# Changes to a minibinder against a Streptomyces RCK C-terminal domain-containing protein

The target is an RCK C-terminal domain-containing protein from Streptomyces.

Target sequence: MRLEVQVASGAGNLRSLQGWLRSDPQVRRSATVEVRGSSPRPGEMGTALDVLQLVTGNGWSAASFVLALVAWRQTRPQRPRVEIRRGDTVIILTDCLPEEIERATRALDADEGGEEEQAQ

Starting binder sequence: NDEDEESKEEIIRRMEKLFREFEKKWRKLPLDDEDRERFEIIFEIFQVIFEIMLRRNPKEAEEMFEFFVGIFYRAEERFARRARREKERRRKQ

Here is the predicted structure of the unmutated complex.
């Protein structure tokens, strides 16, 4: 599983998130947490956004990392906006409302659908 | 299926008991009003996700619960550390 996370309000928050995740013994044993520059999007020419990449093999659900991000976000004075990307799925945590988190959890876990129907 | 492993119902009952025990424990923490509000948000979100996962995959929900408890108390540690620094700065003025 590979997640990409962007955090508003600068590099200090992203380094704090990296430290938060890396300090968890279970994360250290089973996941890689790195900060990288991302490719600029169309319309964001010349802008490189720092992105936290989380790569894990198995035994980790996207829901567990959503919980870790929510908890970390509550430790920040300003509670920054968080964007989570898994493949083509993008989820934004703004107010952390229960229905927002339920939708995010369902969307991220839906990427584990393993069946493809082949068109004839 | 039930004979080869702890049944889903047994896992669910055990996890619900652990969840309630955790709720009682964290609500006793000596948190100020601001920190308590922030922890209430963390706990409320966990409850939503946990209830979904517990019905879908009780074993995964058990692993998530253990992970979350660790994260929850690490959040408390950061709040406590920040509160001590704030008080020290005010006294030095």
């Amino acid at each position: 599983m590979r997640l990409e996370v962007q955090v508003a309000s600068g590099a200090g928050n992203l380094r704090s998130l990296q430290g938060w995740l890396r300090s968890d013994p279970q994360v250290r044993r089973s996941a890689t947490v790195e900060v990288r520059g991302s490719s600029p999007r169309p319309g964001e020419m010349g802008t490189a956004l720092d992105v936290l990449q989380l790569v894990t093999g198995n035994g980790w659900s996207a829901a567990s990392f959503v919980l870790a991000l929510v908890a970390w976000r509550q430790t920040r004075p300003q509670r920054p906006r968080v964007e989570i990307r898994r493949g083509d799925t993008v989820i934004i945590l703004t107010d952390c409302l229960p229905e927002e988190i339920e939708r995010a959890t369902r969307a991220l876990d839906a990427d584990e659908g393993g069946e493809e129907e082949q068109a004839q | 299926n039930d004979e080869d492993e702890e049944s889903k119902e047994e896992i669910i009952r055990r996890m619900e008991k652990l969840f309630r025990e955790f709720e009682k424990k964290w609500r006793k923490l000596p948190l100020d009003d601001e920190d308590r509000e922030r922890f209430e948000i963390i706990f409320e979100i966990f409850q939503v996700i946990f209830e979904i996962m517990l019905r879908r995959n009780p074993k995964e929900a058990e692993e998530m619960f253990e992970f979350f408890v660790g994260i929850f108390y690490r959040a408390e540690e950061r709040f406590a550390r920040r509160a001590r620094r704030e008080k020290e700065r005010r006294r030095k003025q």

All structures and binding outcomes here are computed predictions, not laboratory measurements.

## I42A and E44A

Do I42A and E44A improve, impair or maintain the starting design's binding? They are predicted to impair it severely.

In the binder's second helix, Ile42 rests against the target's Ala71 and Gln74, and Glu44 against its Pro98. With both trimmed to alanine, no reliable bound arrangement emerges. Lost packing is a plausible cause, though this variant cannot separate the changes. The starting design remains the running best.

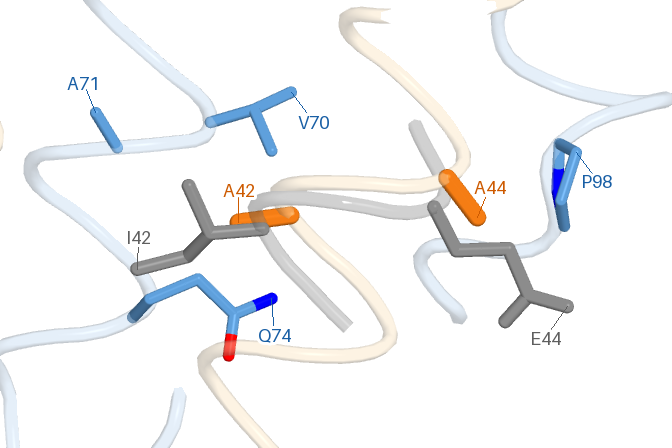
I42A and E44A near the target's Val70, Ala71, Gln74 and Pro98, with old side chains gray, new ones orange and target residues blue. These views use one predicted model apiece and draw its polar contacts as dashes; the description keeps to bonds found in a majority of the models.

## I42A and F67Q

True or false: I42A with F67Q weakens binding? True, it is predicted to become far weaker.

Phe67, in the binder's third helix, lies against the target's Asp24, Val27, Trp60, Ser64 and Ala68. Polar glutamine is probably a poor substitute on this largely nonpolar patch. Again the binder cannot be placed with confidence, but I42A, shared with the previous variant, could account for that alone. Neither change is kept.

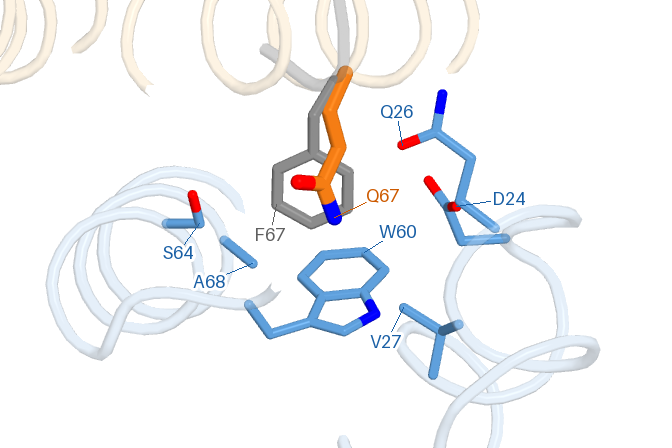
F67Q laid onto the earlier design's pose, near the target's Asp24, Val27, Trp60, Ser64 and Ala68.

## I45F and R74K

Which direction does affinity move with I45F and R74K? Upward, according to the prediction.

Binder Phe45 keeps isoleucine's contacts with the target's Val70 and Ile101 and trades Cys96 for Pro98. Binder Lys74 still leans on target Trp20 but lacks arginine's hydrogen bonds to Trp20 and Ser23 and its salt bridge with Asp24. These contacts do not readily explain the gain. Both changes enter the running best.

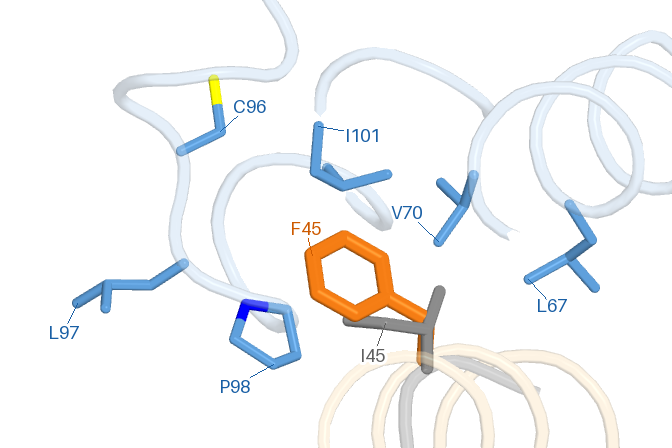
I45F among the target's Val70, Cys96, Pro98 and Ile101.

## F45A and V48I

Is binding improved, impaired or maintained by F45A and V48I? The prediction is that it improves.

Binder Ala45 gives up target Pro98 but still touches Val70 and Ile101. One helical turn along, Ile48 reaches the target's Pro98, Ile101 and Glu102, where valine met only Glu102. Binder Ile49 also gains target Val66 and Ile101. Shifting bulk from position 45 to 48 may let the helix seat better. Both changes are carried forward.

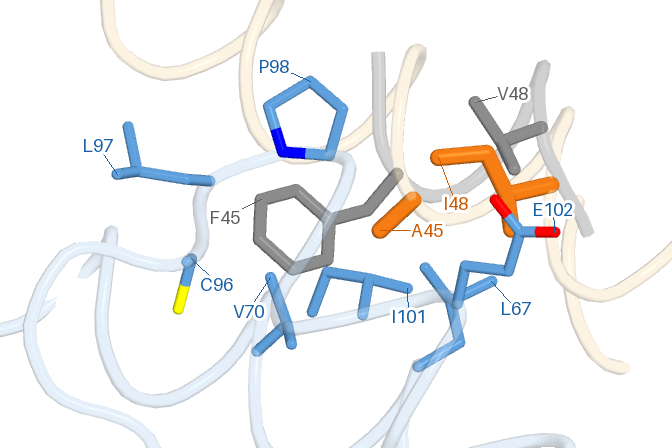
F45A and V48I beside the target's Val70, Pro98, Ile101 and Glu102.

## F46N and F68Y

True or false: F46N and F68Y make this a weaker binder? False; its predicted binding barely shifts.

Binder Asn46 touches target Leu67 as phenylalanine did, and binder Tyr68 keeps the old ring's contacts with Ser64 and Leu67. A few contacts appear elsewhere without evident benefit. Both sites seem to tolerate some polarity. The running best is unchanged.

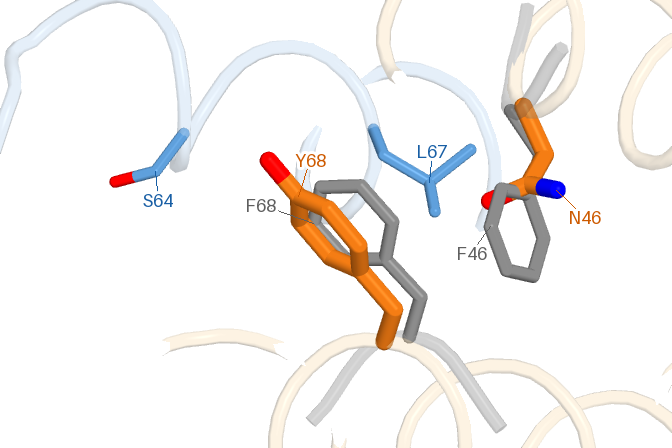
F68Y and F46N near the target's Ser64 and Leu67.

## I48W and E63L

Which way do I48W and E63L move the affinity? Downward, in the model.

Binder Trp48 keeps target Pro98, adds Glu99 and hydrogen-bonds to Glu102, but loses Ile101. The binder's Ala45 also leaves Ile101, and its Ile49 leaves Val66 and Thr105. Binder position 63 has no lasting target contact either way, so the likelier cause is the large ring disturbing nearby packing. Both changes are dropped.

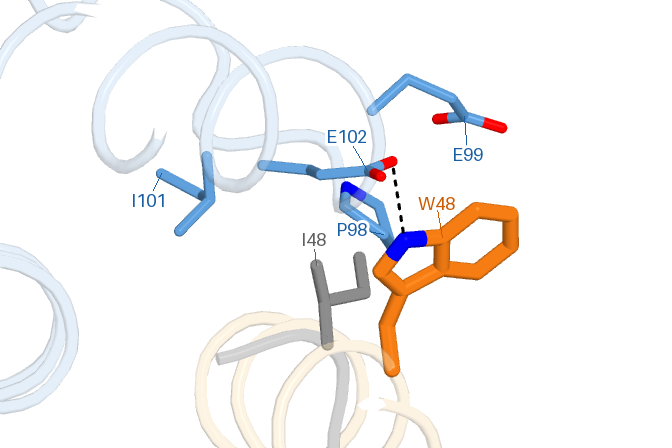
I48W against the target's Pro98, Glu99, Ile101 and Glu102.

## E60K and G70R

Would E60K and G70R improve, impair or maintain binding? They are expected to improve it.

Both lie in the binder's third helix. Glu60 only grazes target Gly59, whereas Lys60 hydrogen-bonds to its backbone. Gly70 has no regular partner, whereas Arg70 forms a salt bridge with target Asp24 and a hydrogen bond to Gln26. Long, positive side chains seem to suit these polar partners, though neither change can be credited alone. Both join the running best.

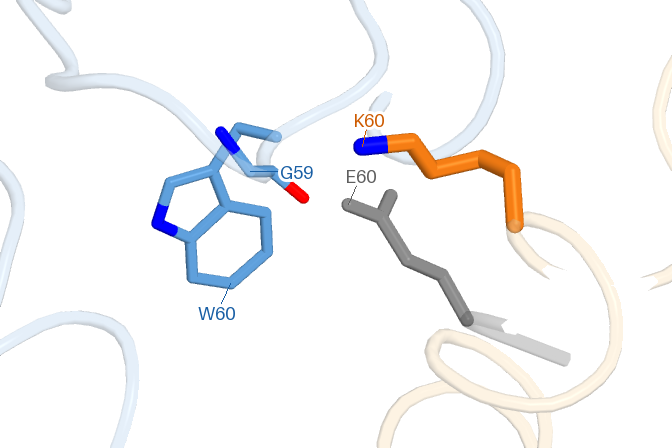
E60K beside the target's Gly59 and Trp60.

## M64W and F68H

True or false: the binder grips less well with M64W and F68H? True, its modelled binding is weaker.

Binder Met64 touches target Trp60, while Trp64 instead meets Ala63, Ser64 and Leu67. Binder His68 trades Leu67 for Trp60, and both new residues hydrogen-bond to target Ser64. However, binder Phe67 loses Asp24 and Val27, and Lys60 loses its bond to Gly59. The new bonds apparently do not repay this rearrangement, and the variant is set aside.

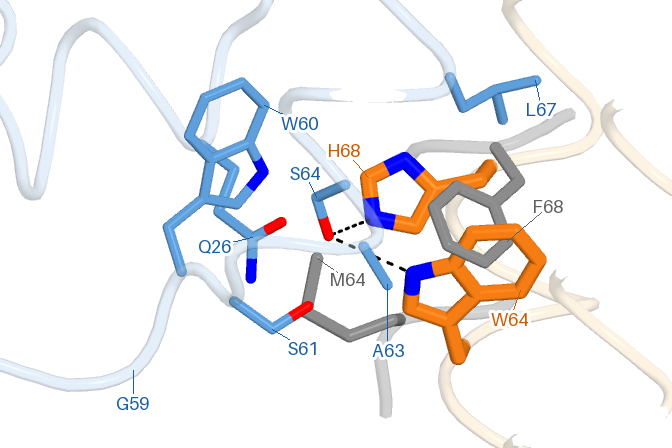
F68H and M64W near the target's Trp60, Ala63, Ser64 and Leu67.

## F39L and I42L

Where does affinity go with F39L and I42L? Nowhere much; the prediction stays put.

Binder position 39 makes no consistent target contact before or after. Binder Leu42 keeps target Ala71 and exchanges Gln74 for Val70. Leucine matches isoleucine in size and nonpolar character, which may be why it serves here when both Ala42 variants fare so poorly. The running best stands.

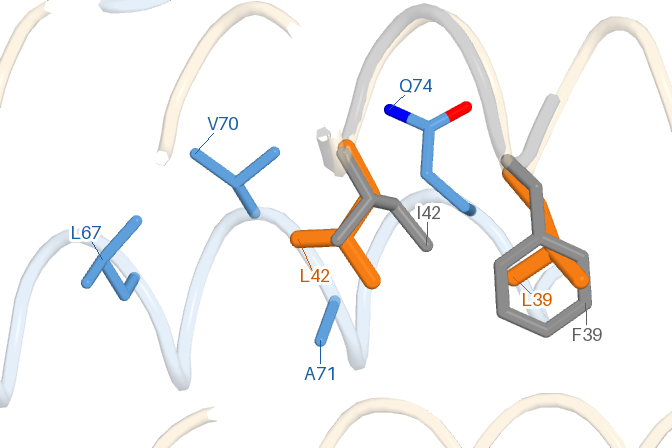
I42L and F39L, with the target's Leu67, Val70, Ala71 and Gln74.

## E44T and F46H

Do E44T and F46H improve, impair or maintain binding? They likely maintain it, by the prediction.

Binder Thr44 only brushes target Pro98, which glutamate rested against, and binder His46 preserves the contact with Leu67. As with asparagine earlier, position 46 appears not to need phenylalanine. Neither change is adopted.

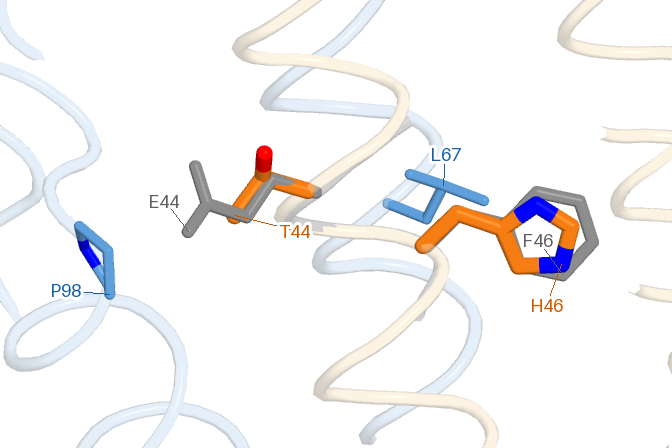
F46H and E44T near the target's Leu67 and Pro98.

## I42V and I49L

True or false: I42V with I49L weakens binding? True, it is computed to be weaker.

Binder Val42 retains the target's Ala71 and Gln74 and adds Val70. Binder Leu49 keeps Leu67 and Thr105 but loses Val66 and Ile101, while neighbouring Ile48 and Ile52 also shed contacts. This suggests that isoleucine's branching matters at 49, although the smaller residue at 42 may contribute. Both changes are discarded.

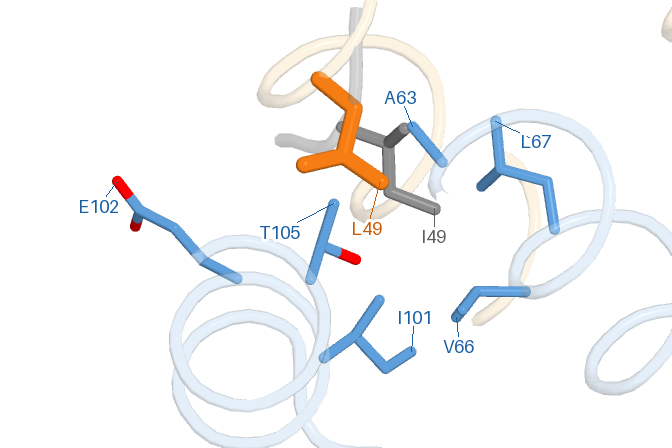
I49L among the target's Val66, Leu67, Ile101 and Thr105.

## E44G

Which direction does affinity take with E44G? Neither; it is predicted to hold about level.

Without a side chain, binder position 44 loses its contact with target Pro98, at little apparent cost. That points to I42A as the likelier source of the first variant's large drop. The running best keeps Glu44.

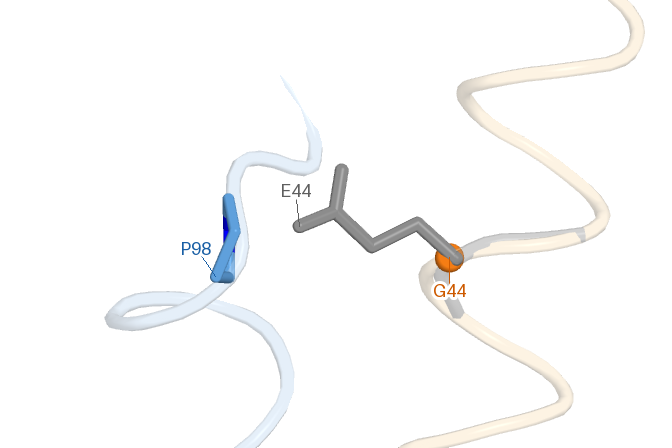
E44G beside the target's Pro98.

## R55E

Does R55E improve, impair or maintain binding? It is predicted to improve it.

Neither residue at this site in the binder's second helix makes a lasting target contact, so the effect seems indirect. Binder Ile41 gains target Cys96, binder Met53 gains Ala63 and Ser64, and binder Arg78 no longer sits close to the like-charged target Arg76. The charge reversal may subtly alter how the binder settles, but the mechanism is unclear. R55E is carried forward.

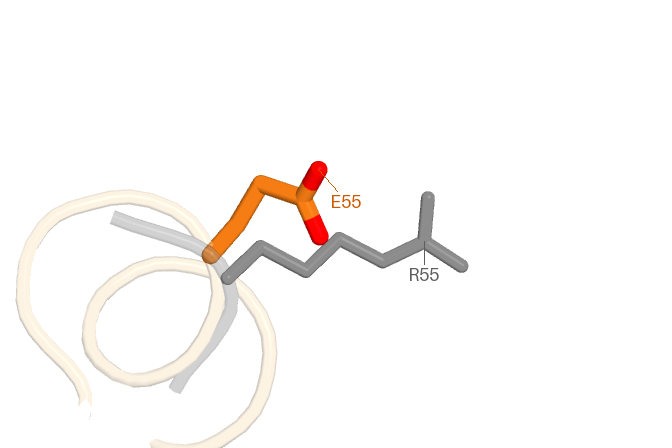
R55E, with no target residue close enough to be drawn.

## I52P and F68Y

True or false: I52P and F68Y loosen the binder's hold? True, the model has it binding more weakly.

Binder Ile52 lies against the target's Glu102, Thr105 and Arg106; proline loses them all and tends to distort helices. Binder Tyr68 keeps Ser64 and Leu67 and adds a hydrogen bond to the Ser64 backbone. Since F68Y appeared earlier in a neutral variant, proline is the likelier cause. Neither change is retained.

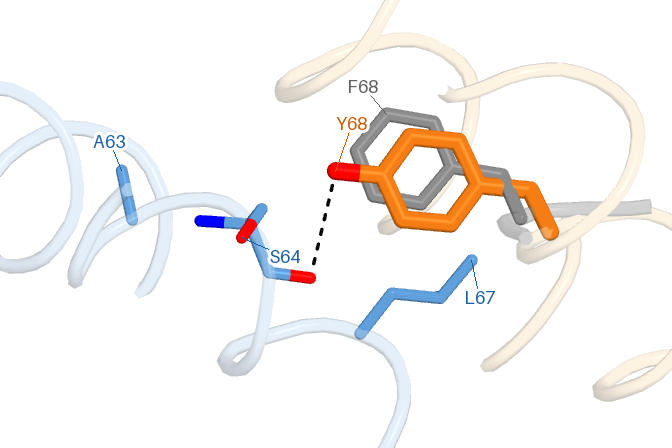
F68Y near the target's Ala63, Ser64 and Leu67.

## I41R and K60A

Which way does affinity shift with I41R and K60A? Downward, as computed.

Binder Arg41 keeps target Gln74 but trades Cys96 for Leu97. Binder Lys60, which now rests on target Ser61, loses that contact as alanine. Binder Arg78 also returns to the vicinity of target Arg76. Added charge at 41 or lost reach at 60 could be responsible. The running best stays as it is.

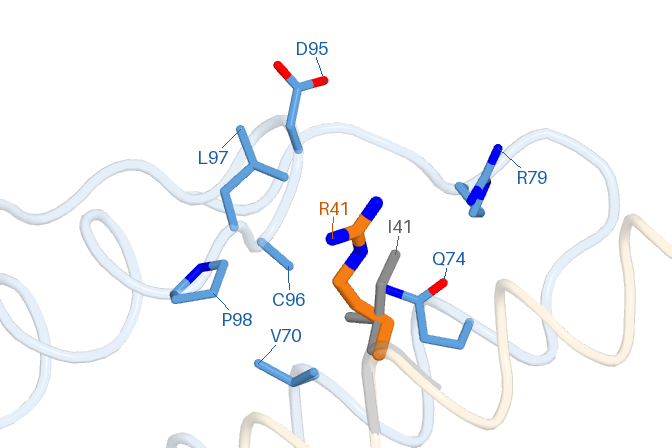
I41R near the target's Gln74, Cys96 and Leu97.

## F67W

Is binding improved, impaired or maintained by F67W? The prediction is that it is impaired.

Binder Trp67 keeps phenylalanine's contacts with the target's Asp24, Val27, Trp60, Ser64 and Phe65, adding Ala68 and a hydrogen bond to the Ser64 backbone. Yet the binder's Ile41, Met53 and Lys60 lose Cys96, Ser64 and Ser61 respectively, and its Arg78 again approaches target Arg76. The larger ring may gain locally while unseating the rest. The change is not kept.

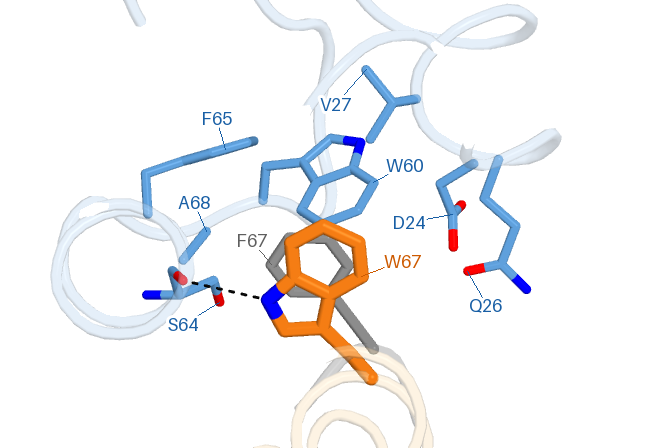
F67W among the target's Asp24, Val27, Trp60, Ser64, Phe65 and Ala68.

## The final design and what the target wants

The best design overall is the R55E variant, which differs from the start by I45A, V48I, R55E, E60K, G70R and R74K. It is predicted to bind far better than the start, with a confidently modelled interface.

Final binder sequence: NDEDEESKEEIIRRMEKLFREFEKKWRKLPLDDEDRERFEIIFEAFQIIFEIMLERNPKKAEEMFEFFVRIFYKAEERFARRARREKERRRKQ

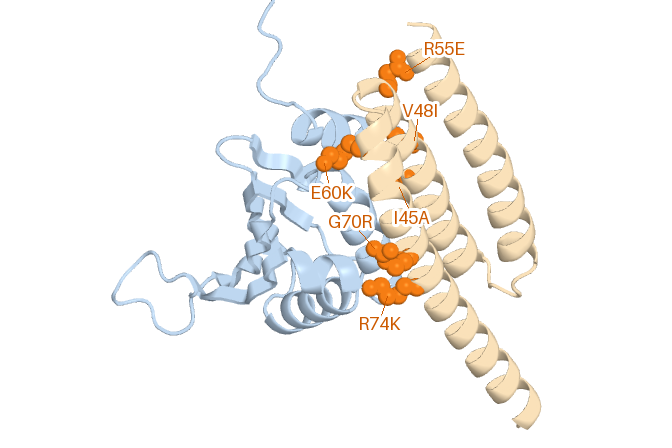
The whole final complex, with the target pale blue, the binder pale orange and side chains that differ from the start as orange spheres.

The predictions favor well-fitted nonpolar side chains along the binder's second helix. That means isoleucine or leucine at 42 against target Ala71, a small residue at 45 paired with isoleucine at 48 near Pro98 and Ile101, and isoleucine at 41, 49 and 52. On the third helix, they favor phenylalanine at 67 against the target's Val27 and Trp60, with methionine at 64 and phenylalanine or tyrosine at 68.

Around this core, the favored design has binder Arg70 pairing with target Asp24, Lys60 reaching Ser61, Lys74 on Trp20, and Glu55 away from direct contact. Binder positions 39, 44 and 46 appear tolerant.

The predictions argue against tryptophan at binder position 67 and, less certainly because other changes came along, against alanine at 42 or 60, arginine at 41, tryptophan at 48 or 64, leucine at 49, proline at 52 and glutamine at 67. Above all, they favor preserving the packing of both helices over adding a hydrogen bond that disturbs it.